# Designing a minibinder against a restriction endonuclease

The target is a restriction endonuclease from Pseudomonadota, or possibly one domain of it.

Target sequence: MAWTEIEAYLAAMPPYEFQELVGSLLKAMGYHVAWIAPPGKGGGTDIIAYNDPLGTRPPRIKVQVKRNANSPRIDVRDMRSFMAVLGEGDVGLFVALSGFTKDADYEARQSHRRINLIDARKLLGLWTAHYAQLDDVARTRMPLKPVWFLAGDE

Starting binder: SVKRVKKGGVDIVLDENGNISISVTRKAGQSPEDAVAIMLKNALEFVRKQGLLSPSMLRALRELAPALLKALRKNVGKTVTFKLKPIYEFDHN

A model of the two together, with the target as the first chain:
């Protein structure tokens, strides 16, 4: 039930804010975000990130973001278009709230390029797992509150 | 960033993953009830300062107290550690 509400929240987010949300998540995960495309100027690559601040260490991470949950799932044609913008040694990250067809997923897994696919549910999982590392501005993009539990046998 | 307080035989850590570890070492001659009381005082102060005080935090600490008491009755001089973990919900405010 909370899932449906969060999915609707993300789908209502303006596209440029959604790109900023994904960029903030990457920063919280320890990546250095070099570039986020201006609103309305996506052009096939929406975010460029690196493992280091100077961008001298491989891999370069190229991110495509598809916020519109009313769109069809990402199909093989969309996946091949994304793969075409990846250079040698690039890692691809495809974030799509509508998700991916089985054929698109299979195409990505067969690629010799490293391509990670993030649907809405996986995006939420990453956001919660790294919520503590988000800065204050990032947290305002999708605010969550903690419910505390005494941990069992872990 | 990591936040920590260590006093009165109580070591409380808010780690980089957002979990809170509470470690208590009961001294010889200290009653387990006194050790739990010190833990509760220190934990409440810590979570208040971190902005983490909430009904769910109070409930978690209320559950921790008897579990810690039981463990401390068995353990003098040894460190007993409990962990509090968050599960996140959408904040409508």

All the structures and effects that follow are model predictions, and none has been checked by experiment.

## Helix 2 and strand 4 of the binder

We begin with M57L and E89M together, and this mutant ranks about the same as the starting design. In the binder's helix 2, leucine rests against target W148 just as methionine does. In strand 4, residue 89 keeps its contact with target V147 and its backbone hydrogen bond to target K145, a bond that needs no particular side chain. Elsewhere, binder Y88 loses touch with target Y131 and L144, and binder E16 loses a backbone hydrogen bond to target Q133. The starting design remains our baseline, the best design so far, on which each new mutant is built.

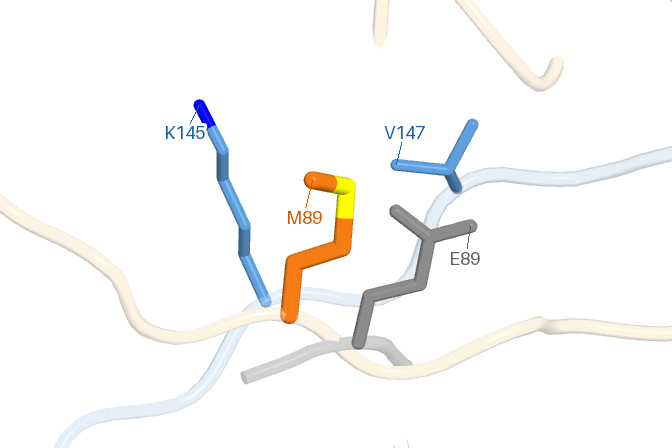
E89M beside target K145 and V147, with the old side chain in gray, the new one in orange and target residues in blue. Only one of the repeated predictions is pictured each time, with dashes for its possible hydrogen bonds; the description keeps to bonds found in a majority of the models.

E63I, also in helix 2, leaves predicted binding essentially unchanged. The glutamate only grazes target L150, and so does the isoleucine. A hydrophobic side chain could suit a leucine neighbor, but this one seems too far out to benefit, and we keep E63.

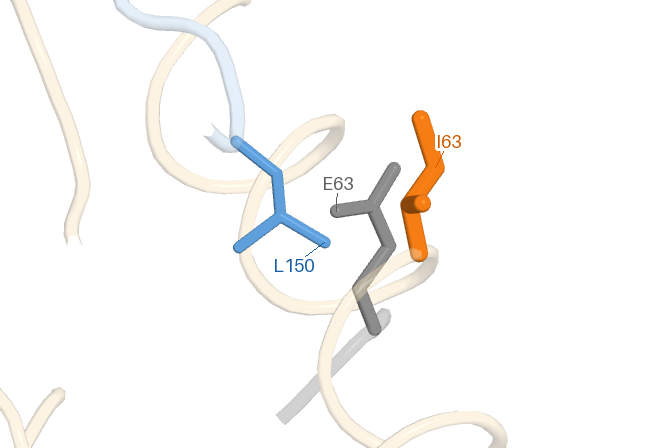
E63I and target L150.

With E63Y, the ranking again holds steady. Even an aromatic ring makes only glancing contact with target L150, so extra size brings no closer fit. The baseline stands.

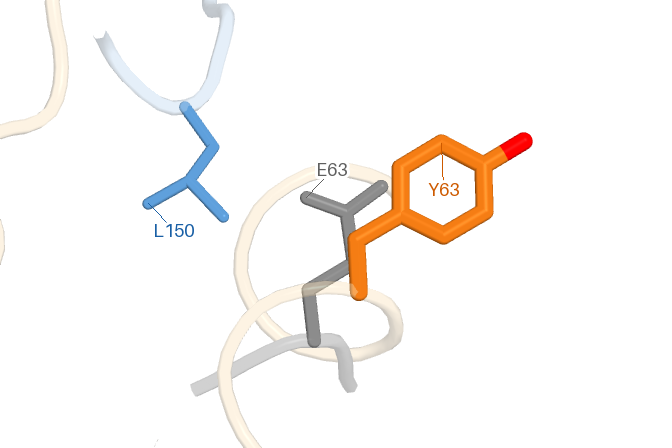
E63Y and target L150.

Y88K, in strand 4, is predicted to bind worse. The tyrosine lies against target T128, Y131, L144, K145 and P146, bridging a helix and a strand. Lysine retains only T128 and L144. Binder F90 picks up target P143, while the bond from binder E16 to target Q133 disappears. A slender, charged chain is probably a poor substitute for a broad ring on this largely nonpolar patch, so Y88 stays.

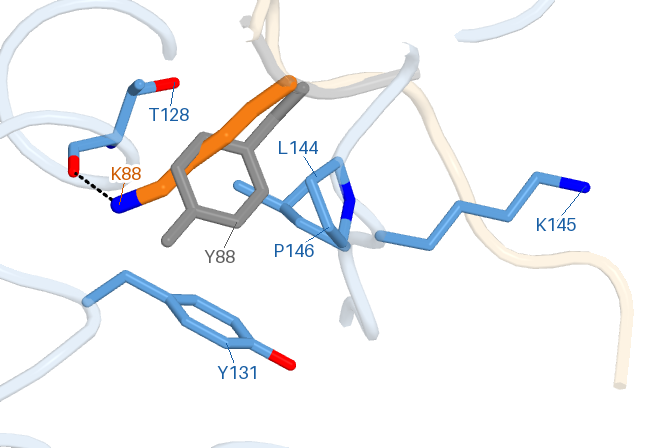
Y88K among target T128, Y131, L144, K145 and P146.

The pair K83R and D91N is computed to be roughly neutral. Arginine preserves the backbone hydrogen bond from strand 4 to target A151. In the loop after that strand, D91 bonds backbone to backbone with target P143 and touches P143, L144 and K145, whereas asparagine keeps only the K145 contact. Binder Y88 also lets go of target T128. Meanwhile, binder N17 gains a hydrogen bond to target Q133, and binder F90 reaches target M142. The gains and losses may cancel, and neither mutation is carried forward.

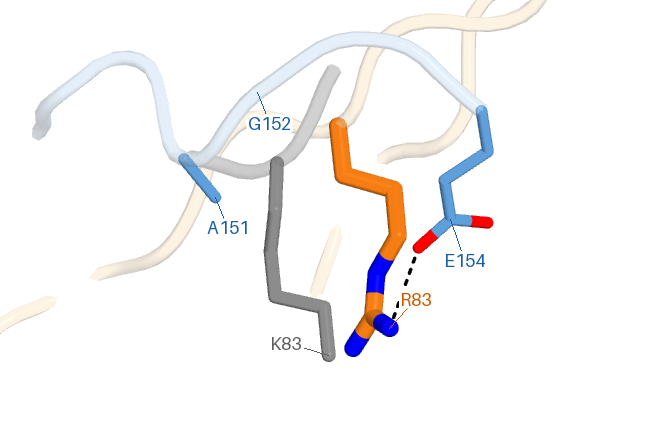
K83R near target A151, G152 and E154.

F82Y is predicted to improve binding. Both rings sit against target L150 from strand 4, so the mutation preserves that hydrophobic contact while adding a hydroxyl group. No new hydrogen bond to the target appears, and binder E16 loses its bond to target Q133. The contacts do not explain the gain, but the Y82 mutant becomes our baseline.

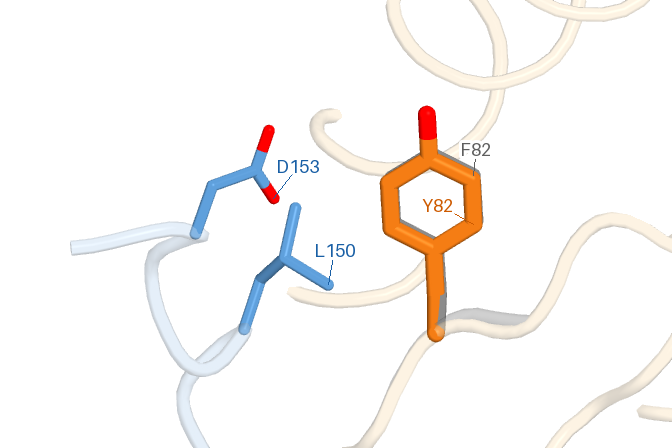
F82Y near target L150 and D153, with the old binder laid onto the new pose.

Farther along the strand, F90H ranks far worse. In this baseline, the phenylalanine touches target E5, I6 and Y9 on the N-terminal helix, along with L144. Histidine holds on to just I6 and Y9. Its neighbors slip too: binder P86 loses target P146, Y88 loses K145, and E89 loses V147. New contacts form elsewhere, from binder L14, D15 and Q50 to target A132, Q133 and R139, respectively, but they do not make up the difference. The likely lesson is that a smaller, polar ring anchors this end of the strand poorly. We keep F90.

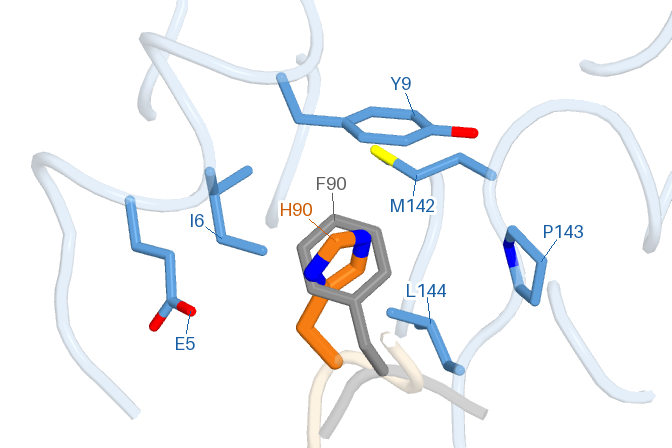
F90H among target E5, I6, Y9, M142, P143 and L144.

## Around target P146 and W148

Back in helix 2, S56Y is predicted to impair binding. Serine nestles against target V147 and W148 and hydrogen-bonds to the W148 backbone. Tyrosine gives up both the bond and the contact with W148, lying against K145 and V147 instead. Binder R59 now bonds to the W148 backbone, but binder A60 loses target F149. This suggests that a small polar residue lets the helix sit close to the target strand in a way that a bulky ring cannot. S56 stays.

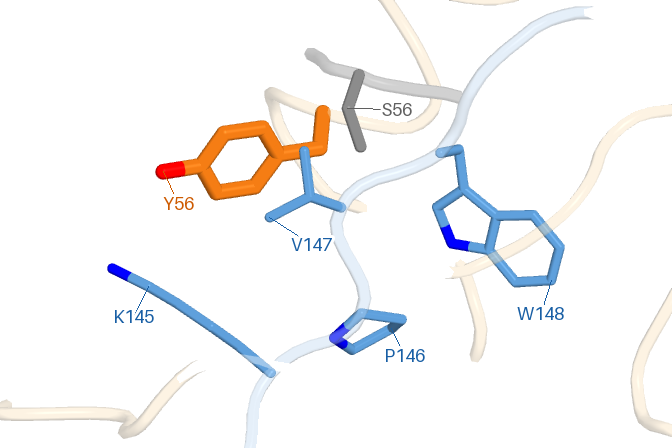
S56Y beside target K145, P146, V147 and W148.

Together, P86V and F90L are computed to be favorable. Valine keeps the proline's contacts with target P146 and W148, and its branched side chain generally suits a β-strand better. Leucine keeps target E5, I6 and Y9, though it loses L144. Binder H92 regains a hydrogen bond to target E5, while binder Y88 loses target Y131 and K145. We cannot say which mutation earns the improvement. Set beside the histidine mutant, though, this one suggests that position 90 needs nonpolar character more than it needs a ring. Both mutations enter the baseline.

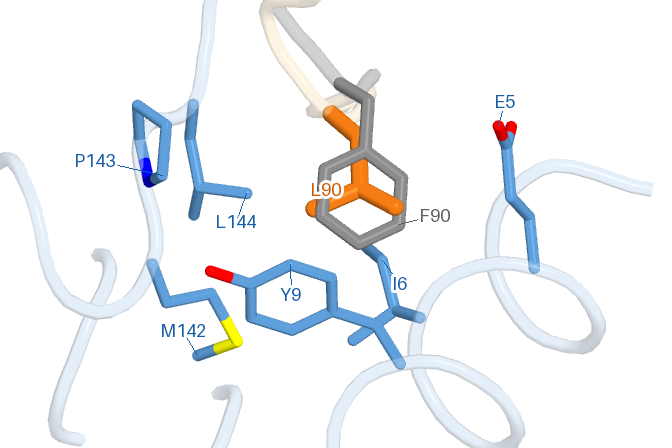
F90L among target E5, I6, Y9, M142, P143 and L144.

S54E makes no appreciable difference to predicted binding. In the loop leading into helix 2, serine only brushes target W148, and the longer glutamate brushes both P146 and W148. Neither makes a substantial contact, and S54 is retained.

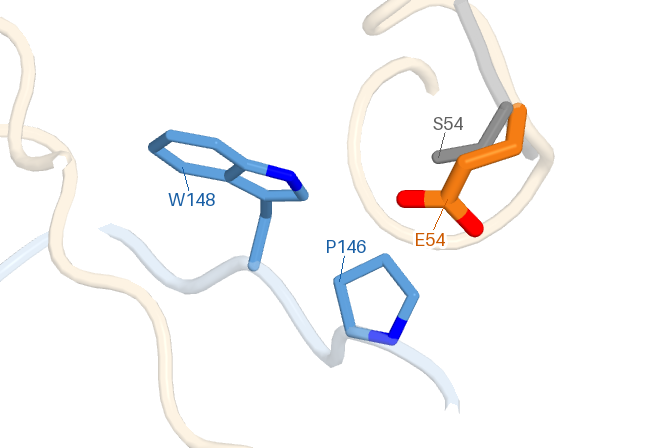
S54E near target P146 and W148.

The Y88W mutant is predicted to bind better. In the current baseline, the tyrosine touches target T128, L144 and P146. Tryptophan keeps all of these and recovers Y131 and K145, while binder L90 comes into contact with target L144. Recall that lysine covered less of this patch and ranked worse. Both results point to a preference for a broad aromatic surface that spans the target's helix and strand. W88 joins the baseline.

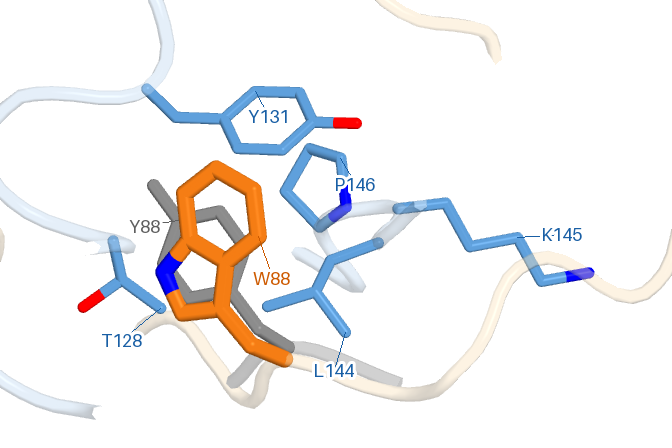
Y88W among target T128, Y131, L144, K145 and P146.

## Side chains flanking the paired strands

Combining E63K with E89Q leaves the ranking about where it is. Lysine replaces a marginal contact with target L150 by a salt bridge to target D153. Glutamine keeps the backbone bond to target K145 and the contact with V147, but no longer lies against K145. The salt bridge may be too exposed to count for much, or the change at 89 may offset it. We take neither mutation forward.

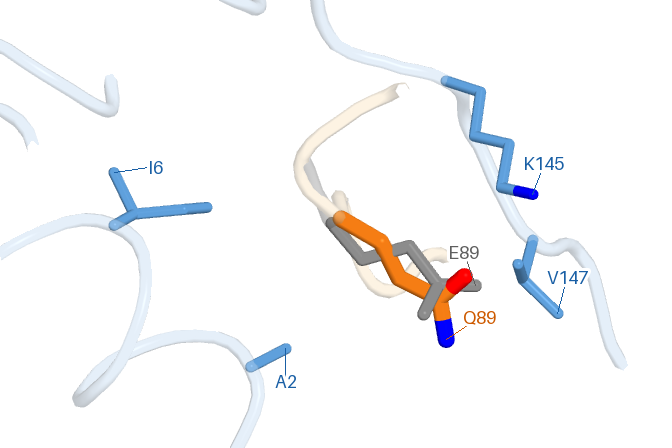
E89Q near target A2, I6, K145 and V147.

E63F with K83L ranks far worse. In the baseline, E63 just skims target L150, and K83 bonds through its backbone to target A151. For the mutant, the model cannot place the binder reliably, so there are no new contacts to interpret. Both mutations trade a charged residue for a hydrophobic one, but isoleucine and tyrosine were tolerated at 63 in an earlier baseline. The cause could be either mutation or their combination, and the baseline is unchanged.

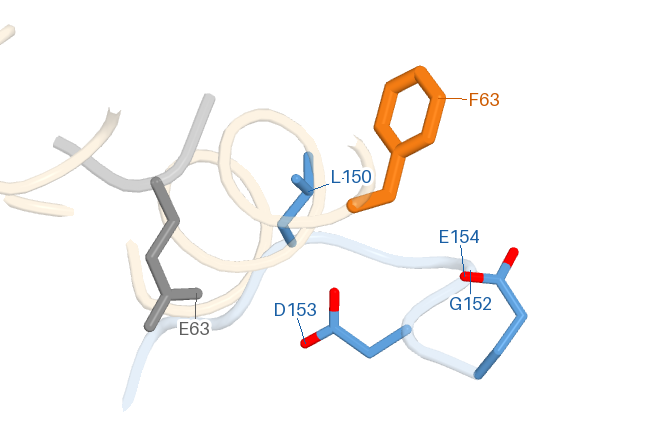
E63F near target L150, G152, D153 and E154, with the mutant laid onto the earlier design's pose.

In the binder's C-terminal loop, H92Y has little effect on predicted binding. Histidine hydrogen-bonds to target E5, whereas tyrosine hardly reaches it. That bond apparently contributes little, perhaps because water competes for it at the edge of the interface. H92 remains.

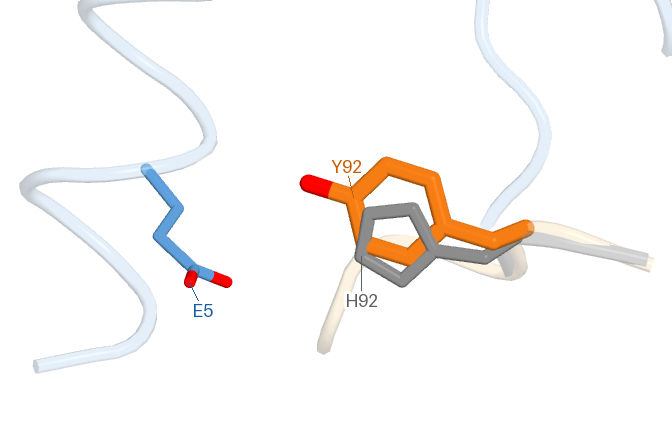
H92Y and target E5.

E89V also ranks level with the baseline. Valine keeps the backbone bond to target K145 and the contacts with K145 and V147. Over in helix 2, binder S56 loses a hydrogen bond to the target P146 backbone, and binder A60 loses target W148. As with methionine and glutamine, the strand pairing at 89 survives, which suggests that it matters more than the charge. We stay with E89.

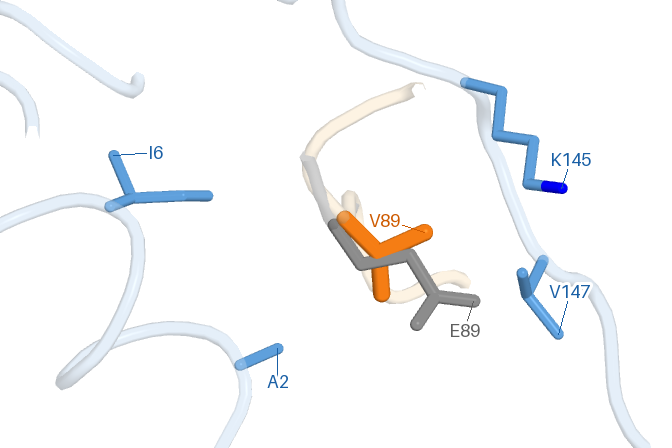
E89V near target A2, I6, K145 and V147.

For K83F, the computed effect is negligible. Phenylalanine makes the same backbone bond to target A151 as lysine and adds no side-chain contact. Losing the charge at 83 is therefore tolerated in itself, and is unlikely to be the whole reason that E63F with K83L ranks so poorly. K83 is kept.

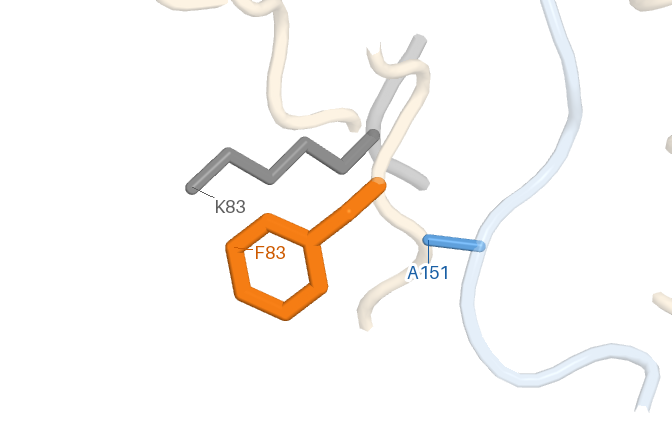
K83F and target A151.

K85V, in the middle of strand 4, is predicted to bind about as well as the baseline. The backbone bond to target F149 persists. The shorter valine gives up the lysine's contacts with F149 and A151, and binder A60 also loses F149. Here too the backbone seems to do most of the work, and the baseline keeps K85.

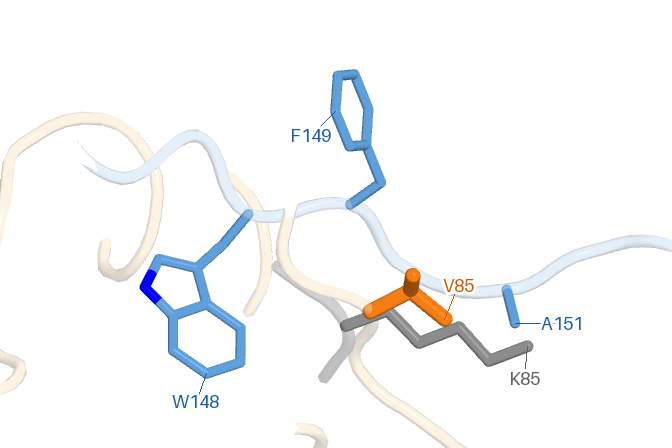
K85V near target W148, F149 and A151.

## The interface as a whole

The best design carries F82Y, P86V, Y88W and F90L. It ranks far better than the starting binder, and its interface is predicted with confidence.

Final binder: SVKRVKKGGVDIVLDENGNISISVTRKAGQSPEDAVAIMLKNALEFVRKQGLLSPSMLRALRELAPALLKALRKNVGKTVTYKLKVIWELDHN

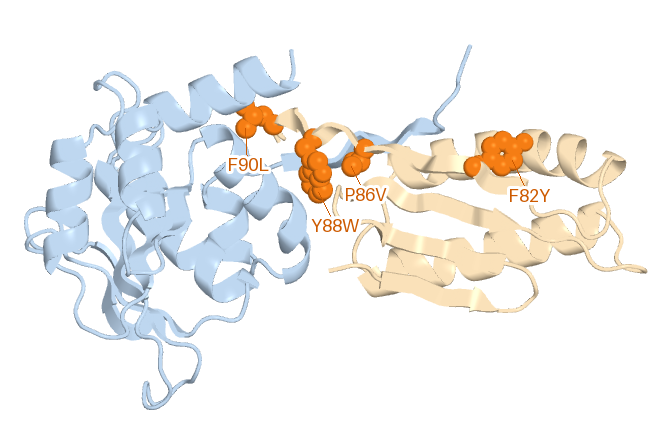
The final complex, with the target in pale blue, the binder in pale orange and the side chains that differ from the start as orange spheres.

So what does this target want? The predictions favor a binder that lays a strand alongside target residues 143 to 151. Binder positions 83, 85, 87, 89 and 91 supply the backbone hydrogen bonds, to target A151, F149, V147, K145 and P143, respectively. The side chains at 83, 85 and 89 have some freedom.

The positions in between supply much of the hydrophobic fit. The models favor a large aromatic residue at 88, with tryptophan the best of those tried, and a nonpolar residue at 90 against target I6, Y9 and L144. Valine at 86 is favorable in combination with leucine at 90, and tyrosine is preferred to phenylalanine at 82, beside target L150. Binder I20, L52, M57, A60, L84 and V86 surround target W148, while L64 and L84 meet L150, although most of these positions were never varied. At 56, the predictions favor a small side chain that can hydrogen-bond to the target backbone.

The changes to avoid are lysine at 88, histidine at 90, a bulky ring at 56, and the combination of E63F and K83L. The substitutions tried at the peripheral positions 54, 63 and 92 bring no predicted gain.